Design review of a minibinder against a nuclear transport factor 2 family protein

The binder covers a patch of strands and adjoining loops on a nuclear transport factor 2 family protein from Alphaproteobacteria, where aromatic side chains lie among charged ones. No laboratory measurement supports the structures or binding outcomes here; all are computed.

Target sequence: MRHLLTAALFAPLLIAAAPAPDTDVRSAAKAFDQAQLSGDKAALERFLAQDFIIVRGSGKQVGREDFIAGWLTPGVTFEPLTIFDSVFVPLGPQAAIVGGRVELRGAENGKPFVERFHYSDVFAWRDGRWQVVFVQVTPTPAS

Starting binder, 91 residues: PMSREGFDALRAEIRELLRALRSGELPIKEVRRRLERLIAGSGLSDSTQARIRFQYRFASDDDADDFAFYVERVLRIVDEQQRRQEAEEAQ

In silico complex, binder last:
Amino acid sequence: MRHLLTAALFAPLLIAAAPAPDTDVRSAAKAFDQAQLSGDKAALERFLAQDFIIVRGSGKQVGREDFIAGWLTPGVTFEPLTIFDSVFVPLGPQAAIVGGRVELRGAENGKPFVERFHYSDVFAWRDGRWQVVFVQVTPTPAS
Amino acid sequence: PMSREGFDALRAEIRELLRALRSGELPIKEVRRRLERLIAGSGLSDSTQARIRFQYRFASDDDADDFAFYVERVLRIVDEQQRRQEAEEAQ
């Protein structure tokens, strides 16, 4: 009687569904963008995973504290993002890459500026919320 | 507007700061301070100056290679203003 092994081999690929996210990752990405542009430290701390990593345009890898500090410069304000070449790469129901090429417009003490880069944010559903686990930024040439 | 000679002189001063940074002759914070003064006293437009100050807000004060990357971006931003001025003058 060798038939129990055959039945077991046909059953095991049915993976129990992970708990589904109850919010859209694209809505979380918009809120994360807004938290950066408004310098909302509390919101940034909620979005960033404890193991969060960013790779900056220089190639330097840093963590949560350095990322947050960069957005909290006094005297700097930002306009809403202009996003080109939007990126959305679903990685199953609990992860996605959200990004795009941007013109980041702001003012420092009333003096306007613009910066251009391509960003990729990796979101993961952890502890009942979307968290940002990885960011990479590539500065883009001026047009 | 800056002259071509003005742009050349500004880039030469920025390159000297970059050299002093990479050789370790000056600490990063001193290079940052001198760069800030140089840009503030330059003939660059207000918008170009603001963009330059934004560049190094993310740069490390304890990593010379990281800071050098942003100093090299400042050189490119200076080039961008020169190209815009020259395109406008050609119209």
């Amino acid at each position: 009687m060798r038939h129990l092994l055959t039945a077991a081999l046909f059953a095991p690929l049915l993976i129990a569904a992970a708990p589904a996210p109850d919010t859209d990752v694209r809505s979380a990405a918009k809120a994360f963008d807004q938290a950066q542009l408004s310098g909302d430290k509390a919101a940034l701390e909620r979005f960033l995973a404890q193991d969060f990593i960013i790779v900056r345009g220089s190639g330097k890898q840093v963590g949560r504290e350095d990322f947050i500090a960069g957005w909290l410069t006094p005297g700097v304000t930002f306009e809403p993002l202009t996003i080109f070449d939007s990126v959305f790469v679903p990685l199953g129901p609990q992860a996605a890459i959200v990004g795009g090429r941007v013109e980041l417009r702001g003012a420092e003490n009333g003096k306007p500026f613009v910066e251009r880069f391509h960003y990729s944010d990796v979101f993961a559903w952890r502890d009942g919320r979307w968290q940002v686990v990885f960011v990479q930024v590539t500065p883009t040439p001026a047009s | 507007p800056m002259s071509r000679e003005g742009f050349d002189a500004l880039r030469a001063e920025i390159r000297e700061l970059l050299r002093a940074l990479r050789s370790g002759e000056l600490p990063i914070k001193e290079v940052r301070r001198r760069l800030e003064r140089l840009i503030a006293g330059s003939g660059l437009s207000d918008s170009t100056q603001a963009r330059i100050r934004f560049q190094y807000r993310f740069a490390s004060d304890d990593d010379a290679d990281d800071f050098a990357f942003y100093v090299e971006r400042v050189l490119r931003i200076v080039d961008e203003q020169q190209r815009r001025q020259e395109a406008e003058e050609a119209q």

The starting design is the first lead, and each design mutates the current lead. On binder helix 3, F54 lies against target F78, L104, F113 and E115, while binder R51 and Q55 engage that same glutamate. On helix 4, binder D66 and F69 meet the target loop around S58.

Note on F to L at position 69: predicted binding drops sharply. The phenylalanine covers target G57, S58 and P139, and with leucine the binder cannot be placed reliably. A flat ring probably suits this loop of small residues better than a branched side chain does.

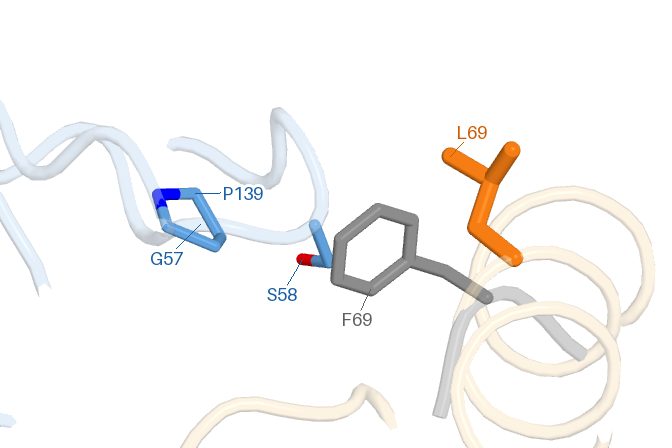
F to L at position 69, with the old side chain gray, the new one orange and target G57, S58 and P139 blue. Each close-up shows one of several predicted models, with close polar atoms joined by dashes; only those that persist from model to model count as bonds in the text.

Flagging R to D at position 57 with D to L at position 66: modelled binding is far looser than the current lead's. Binder R57, on helix 3, hydrogen bonds to target T73, while binder D66 pairs with target R56 and hydrogen bonds to target S58. The variant has no dependable pose, and either the charge reversal or the lost carboxylate could be responsible.

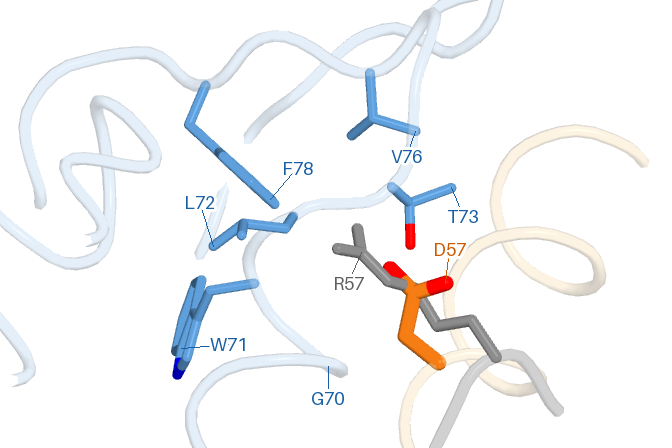
R to D at position 57, laid onto the earlier design's pose, near target W71, T73, V76 and F78.

Carrying A to V at position 50 and Y to E at position 70, the binder is predicted to be severely impaired. Binder A50 sits against target K111 and F113, and binder Y70, on helix 4, grazes target R56 and S58. The new placement is uncertain. Crowding by valine and the exchange of a ring for a charge are both plausible causes.

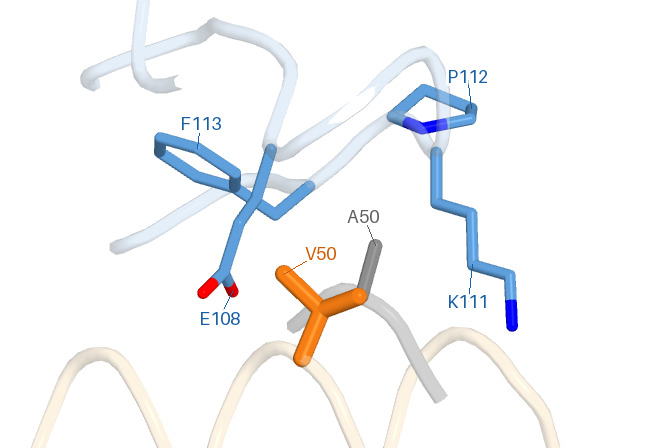
A to V at position 50 beside target E108, K111, P112 and F113.

For I to P at position 28 with F to Y at position 69, the predicted call is little change in binding. Position 28, on helix 2, makes no lasting target contact in either form. The tyrosine stays on target G57 and S58 but leaves P139, and binder E80 loses target A142. Keeping a ring appears sufficient here, and the starting design remains the lead.

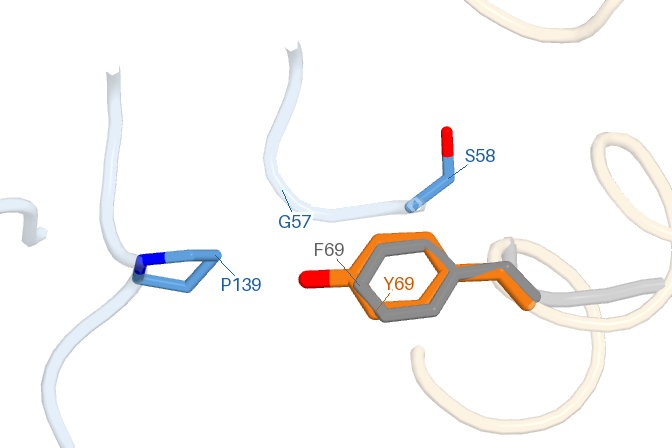
F to Y at position 69 with target G57, S58 and P139.

If F is changed to I at position 54, the binder is expected to bind worse. The ring rests in the largely hydrophobic patch around target F78, L104 and F113, and isoleucine yields no trustworthy arrangement. The shorter, branched side chain probably cannot span the two target rings.

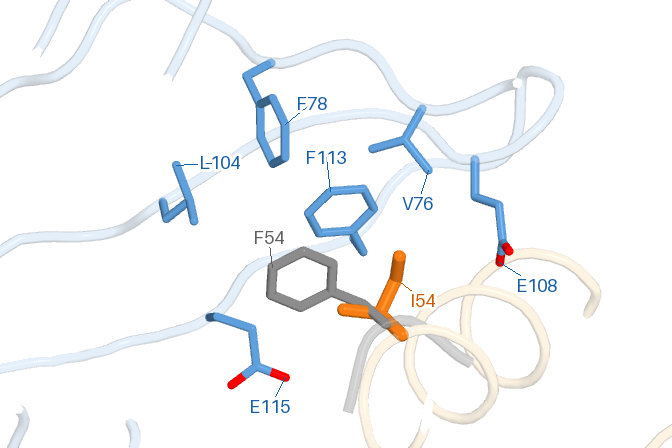
F to I at position 54 among target F78, L104, F113 and E115.

It seems from the prediction that R to H at position 51 with F to Y at position 69 binds much more strongly than the current lead. Binder R51 forms a salt bridge with target E115 but lies near the like charge of target R116. Histidine keeps the hydrogen bond to the target V114 backbone, hydrogen bonds to E115 and leans on target F113. Binder Y69 again covers target G57 and S58, while binder A50 and F54 lose target F113 and L104, respectively.

Relief of charge repulsion is a reasonable inference, since the earlier design with this tyrosine shows no gain, but neither mutation is tested alone. Both carry forward.

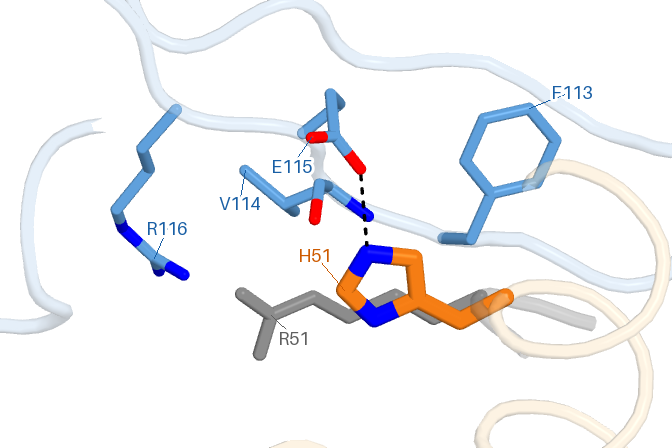
R to H at position 51 with target F113, V114, E115 and R116.

Note on F to Q at position 58 with Y to Q at position 69: computed binding falls steeply. Binder F58, on helix 3, rests on target R56 and hydrogen bonds to it through the backbone, while binder Y69 covers the target loop. With both rings gone the pose is unresolved, and their effects cannot be separated in this design.

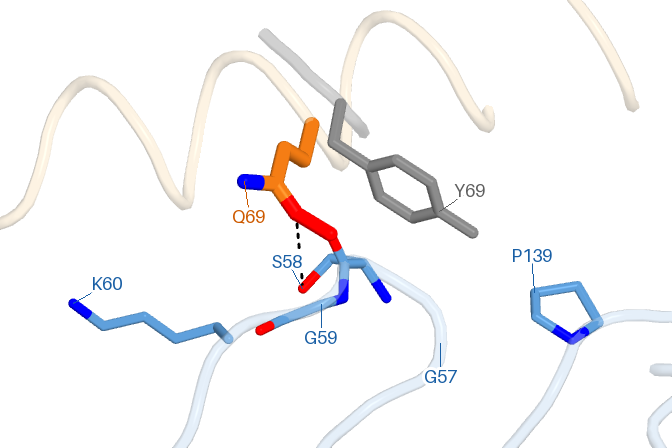
Y to Q at position 69 near target G57, S58, K60 and P139.

Flagging Y to M at position 56 with F to Q at position 58: predicted binding is tighter, and this becomes the current lead. Binder position 56 has no steady contact before or after. Binder Q58 keeps the backbone hydrogen bond to target R56, binder S60 gains contact with target K60, and binder R57 loses its hydrogen bond to target T73. These shifts do not clearly explain the gain. The result does suggest that the preceding loss comes from position 69.

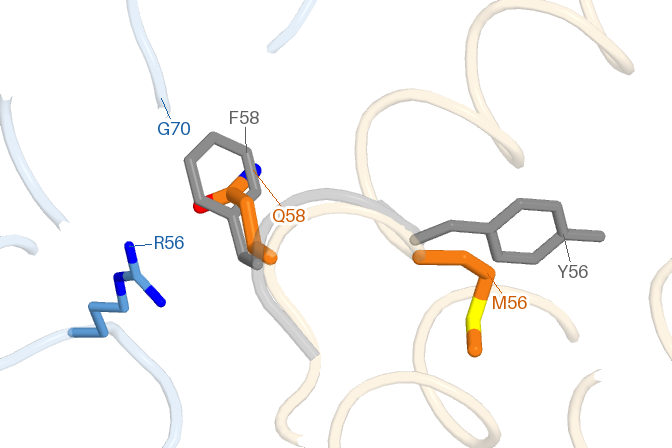
F to Q at position 58 and Y to M at position 56, with target R56 and G70.

Carrying R to V at position 57, the binder is greatly weakened in modelled binding. Valine still touches target T73 but cannot replace the arginine's salt bridge to target E108. New contacts from binder A50 to target K111 and binder F54 to target V76 do not compensate. Reach and positive charge probably matter, which also fits the aspartate design.

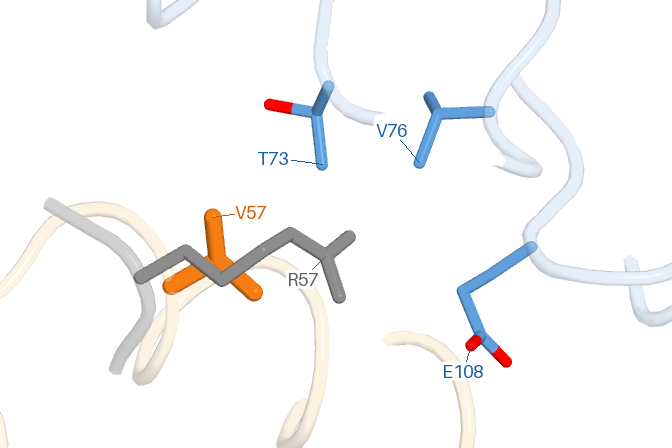
R to V at position 57 with target T73, V76 and E108.

For D to W at position 66, the predicted call is much reduced binding. The aspartate hydrogen bonds to target S58 and lies against target K60, whereas tryptophan leaves the docking uncertain. As the leucine design also suggests, this polar site seems to favor a small acid over a hydrophobic group.

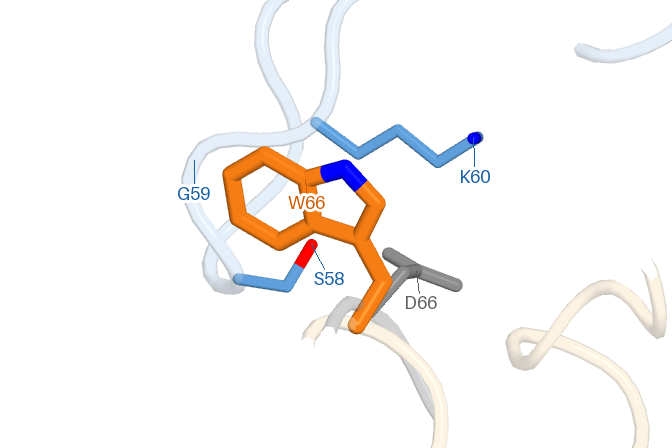
D to W at position 66 beside target S58, G59 and K60.

If A is changed to W at position 50, the binder is expected to bind far worse. In the current lead the alanine only brushes target E108, K111 and F113, and no reliable complex emerges with tryptophan. Taken with the valine design, this suggests that helix 3 passes too close to the target to allow more bulk.

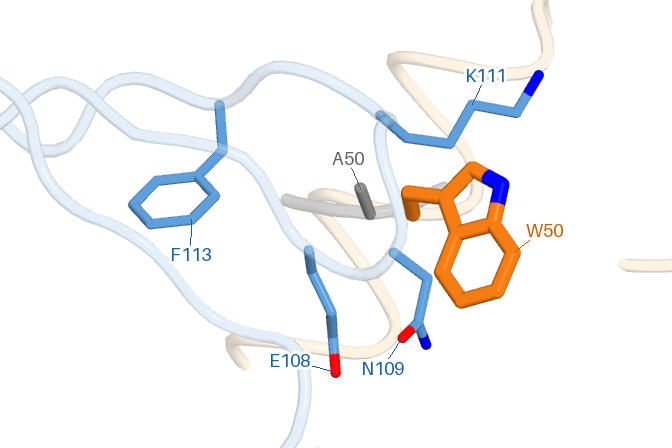
A to W at position 50 near target E108, N109, K111 and F113.

It seems that the design with D to G at position 46 binds more strongly in the model, and it becomes the current lead. This helix 3 position gives up a salt bridge to target K111, which glycine scarcely reaches. Elsewhere, binder R57 regains its hydrogen bond to target T73 and binder Y70 settles against target S58. Removing the side chain may let the binder seat better overall.

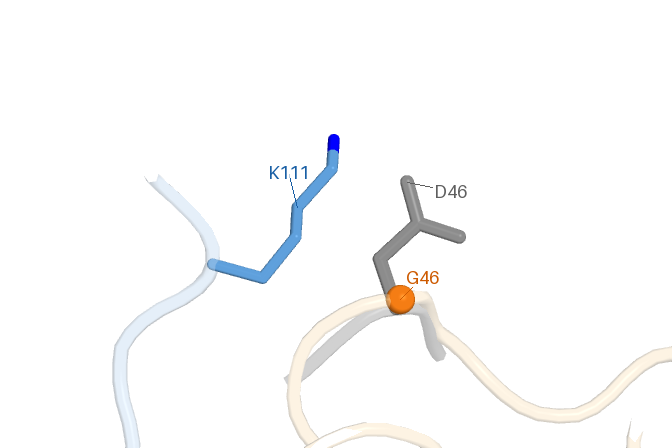
D to G at position 46 with target K111.

Note on F to L at position 54 with Y to L at position 70: predicted binding goes far down. The original rings meet target F78, F113 and E115, and target S58, respectively, and the double leucine design has no credible pose. The loss echoes isoleucine at position 54, though either mutation may contribute.

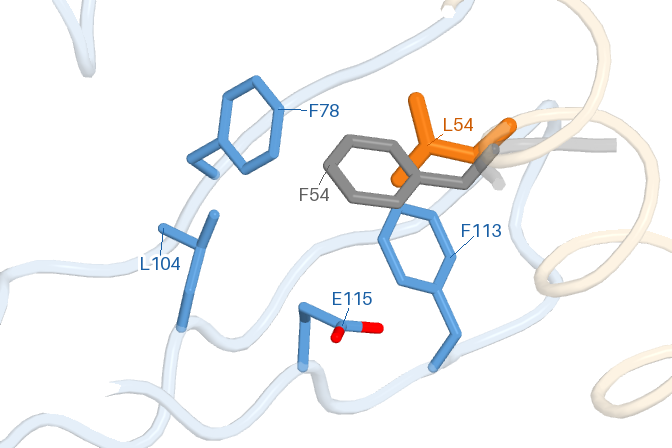
F to L at position 54, laid onto the earlier design's pose, with target F78, L104, F113 and E115.

Flagging S to W at position 47 with Q to N at position 55: computed binding is much looser. Both lie on helix 3. Tryptophan still contacts target P112 but loses the serine's hydrogen bond to its backbone, while asparagine keeps the bond to target E115. The hydrogen bond from binder R57 to target T73 and the contact from binder Y70 to target S58 also go. Added bulk or a shorter reach may be shifting the binder.

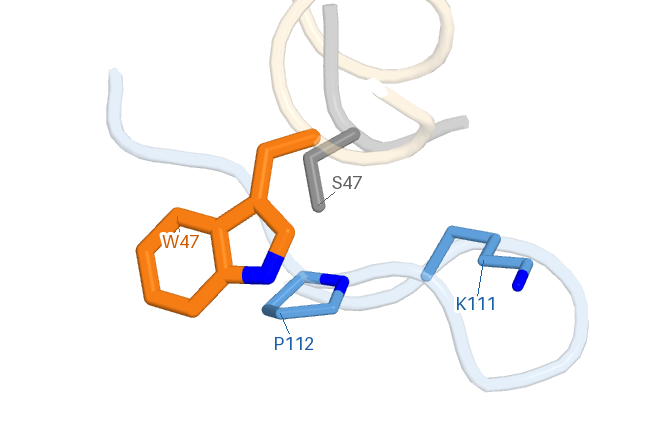
S to W at position 47 beside target K111 and P112.

Carrying R to A at position 53 and Y to F at position 70, the binder is predicted to be heavily impaired. Alanine removes a helix 3 salt bridge to target E108, and phenylalanine leaves target S58 and merely skims target R56. Binder A50 gains target K111 and binder D66 pairs with target R56, but binder R57 loses its hydrogen bond to target T73. The missing salt bridge is a plausible cause, although it is not isolated.

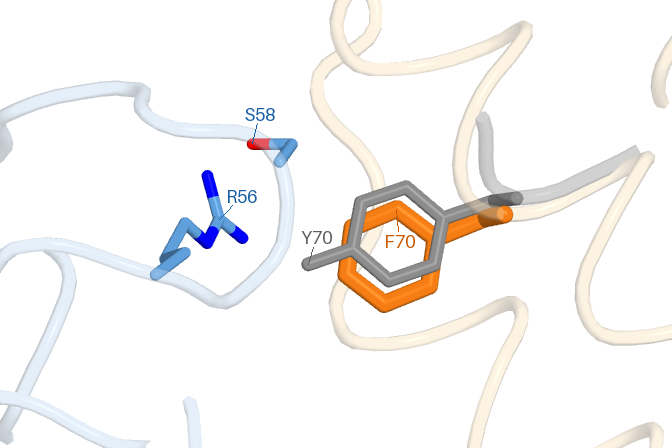
Y to F at position 70 with target R56 and S58.

For S to W at position 47 with F to S at position 54, the predicted call is a large loss of binding. The mutations remove the hydroxyl that bonds to the target P112 backbone and the ring that meets target F78 and F113, and the binder's position becomes indeterminate. Both losses probably matter, but their shares are unknown.

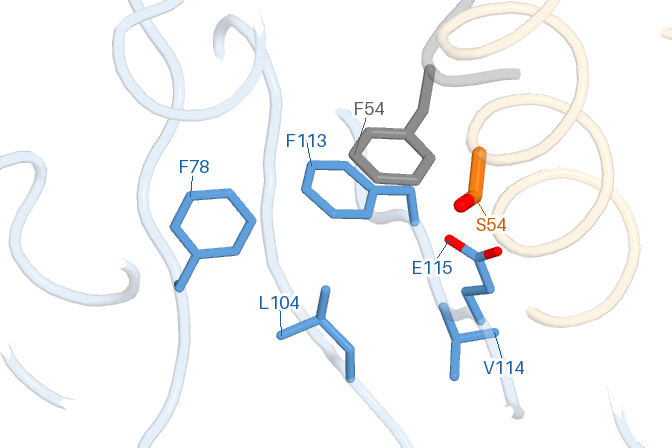
F to S at position 54 among target F78, L104, F113 and E115.

The best design overall is the lead formed by D to G at position 46. It also carries R to H at position 51, Y to M at position 56, F to Q at position 58 and F to Y at position 69. Its interface is modelled with confidence, and its predicted binding is far better than the start's.

Final sequence: PMSREGFDALRAEIRELLRALRSGELPIKEVRRRLERLIAGSGLSGSTQAHIRFQMRQASDDDADDFAYYVERVLRIVDEQQRRQEAEEAQ

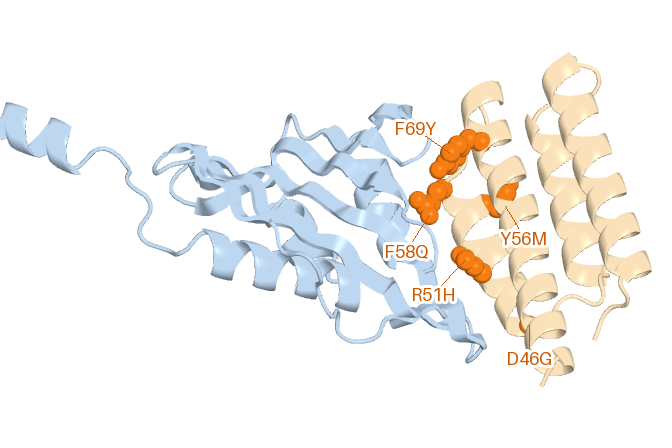
The final complex, with the target pale blue, the binder pale orange and side chains that differ from the start as orange spheres.

On binder helix 3, the predictions favor phenylalanine at 54 against target F78 and F113, and arginines at 53 and 57 reaching target E108. Histidine at 51 and serine at 47 supply hydrogen bonds to the target backbone, and binder H51, Q55 and R73 surround target E115, though R73 is never varied. Binder positions 46 and 50 do best small, and 58 need not be aromatic.

On helix 4, the predictions favor aspartate at 66, an aromatic ring at 69 and, less certainly, tyrosine at 70, all around target S58. They argue against non-aromatic replacements at binder 54 or 69, bulk at 47 or 50, hydrophobic groups at 66, and removing the positive charges that face target E108.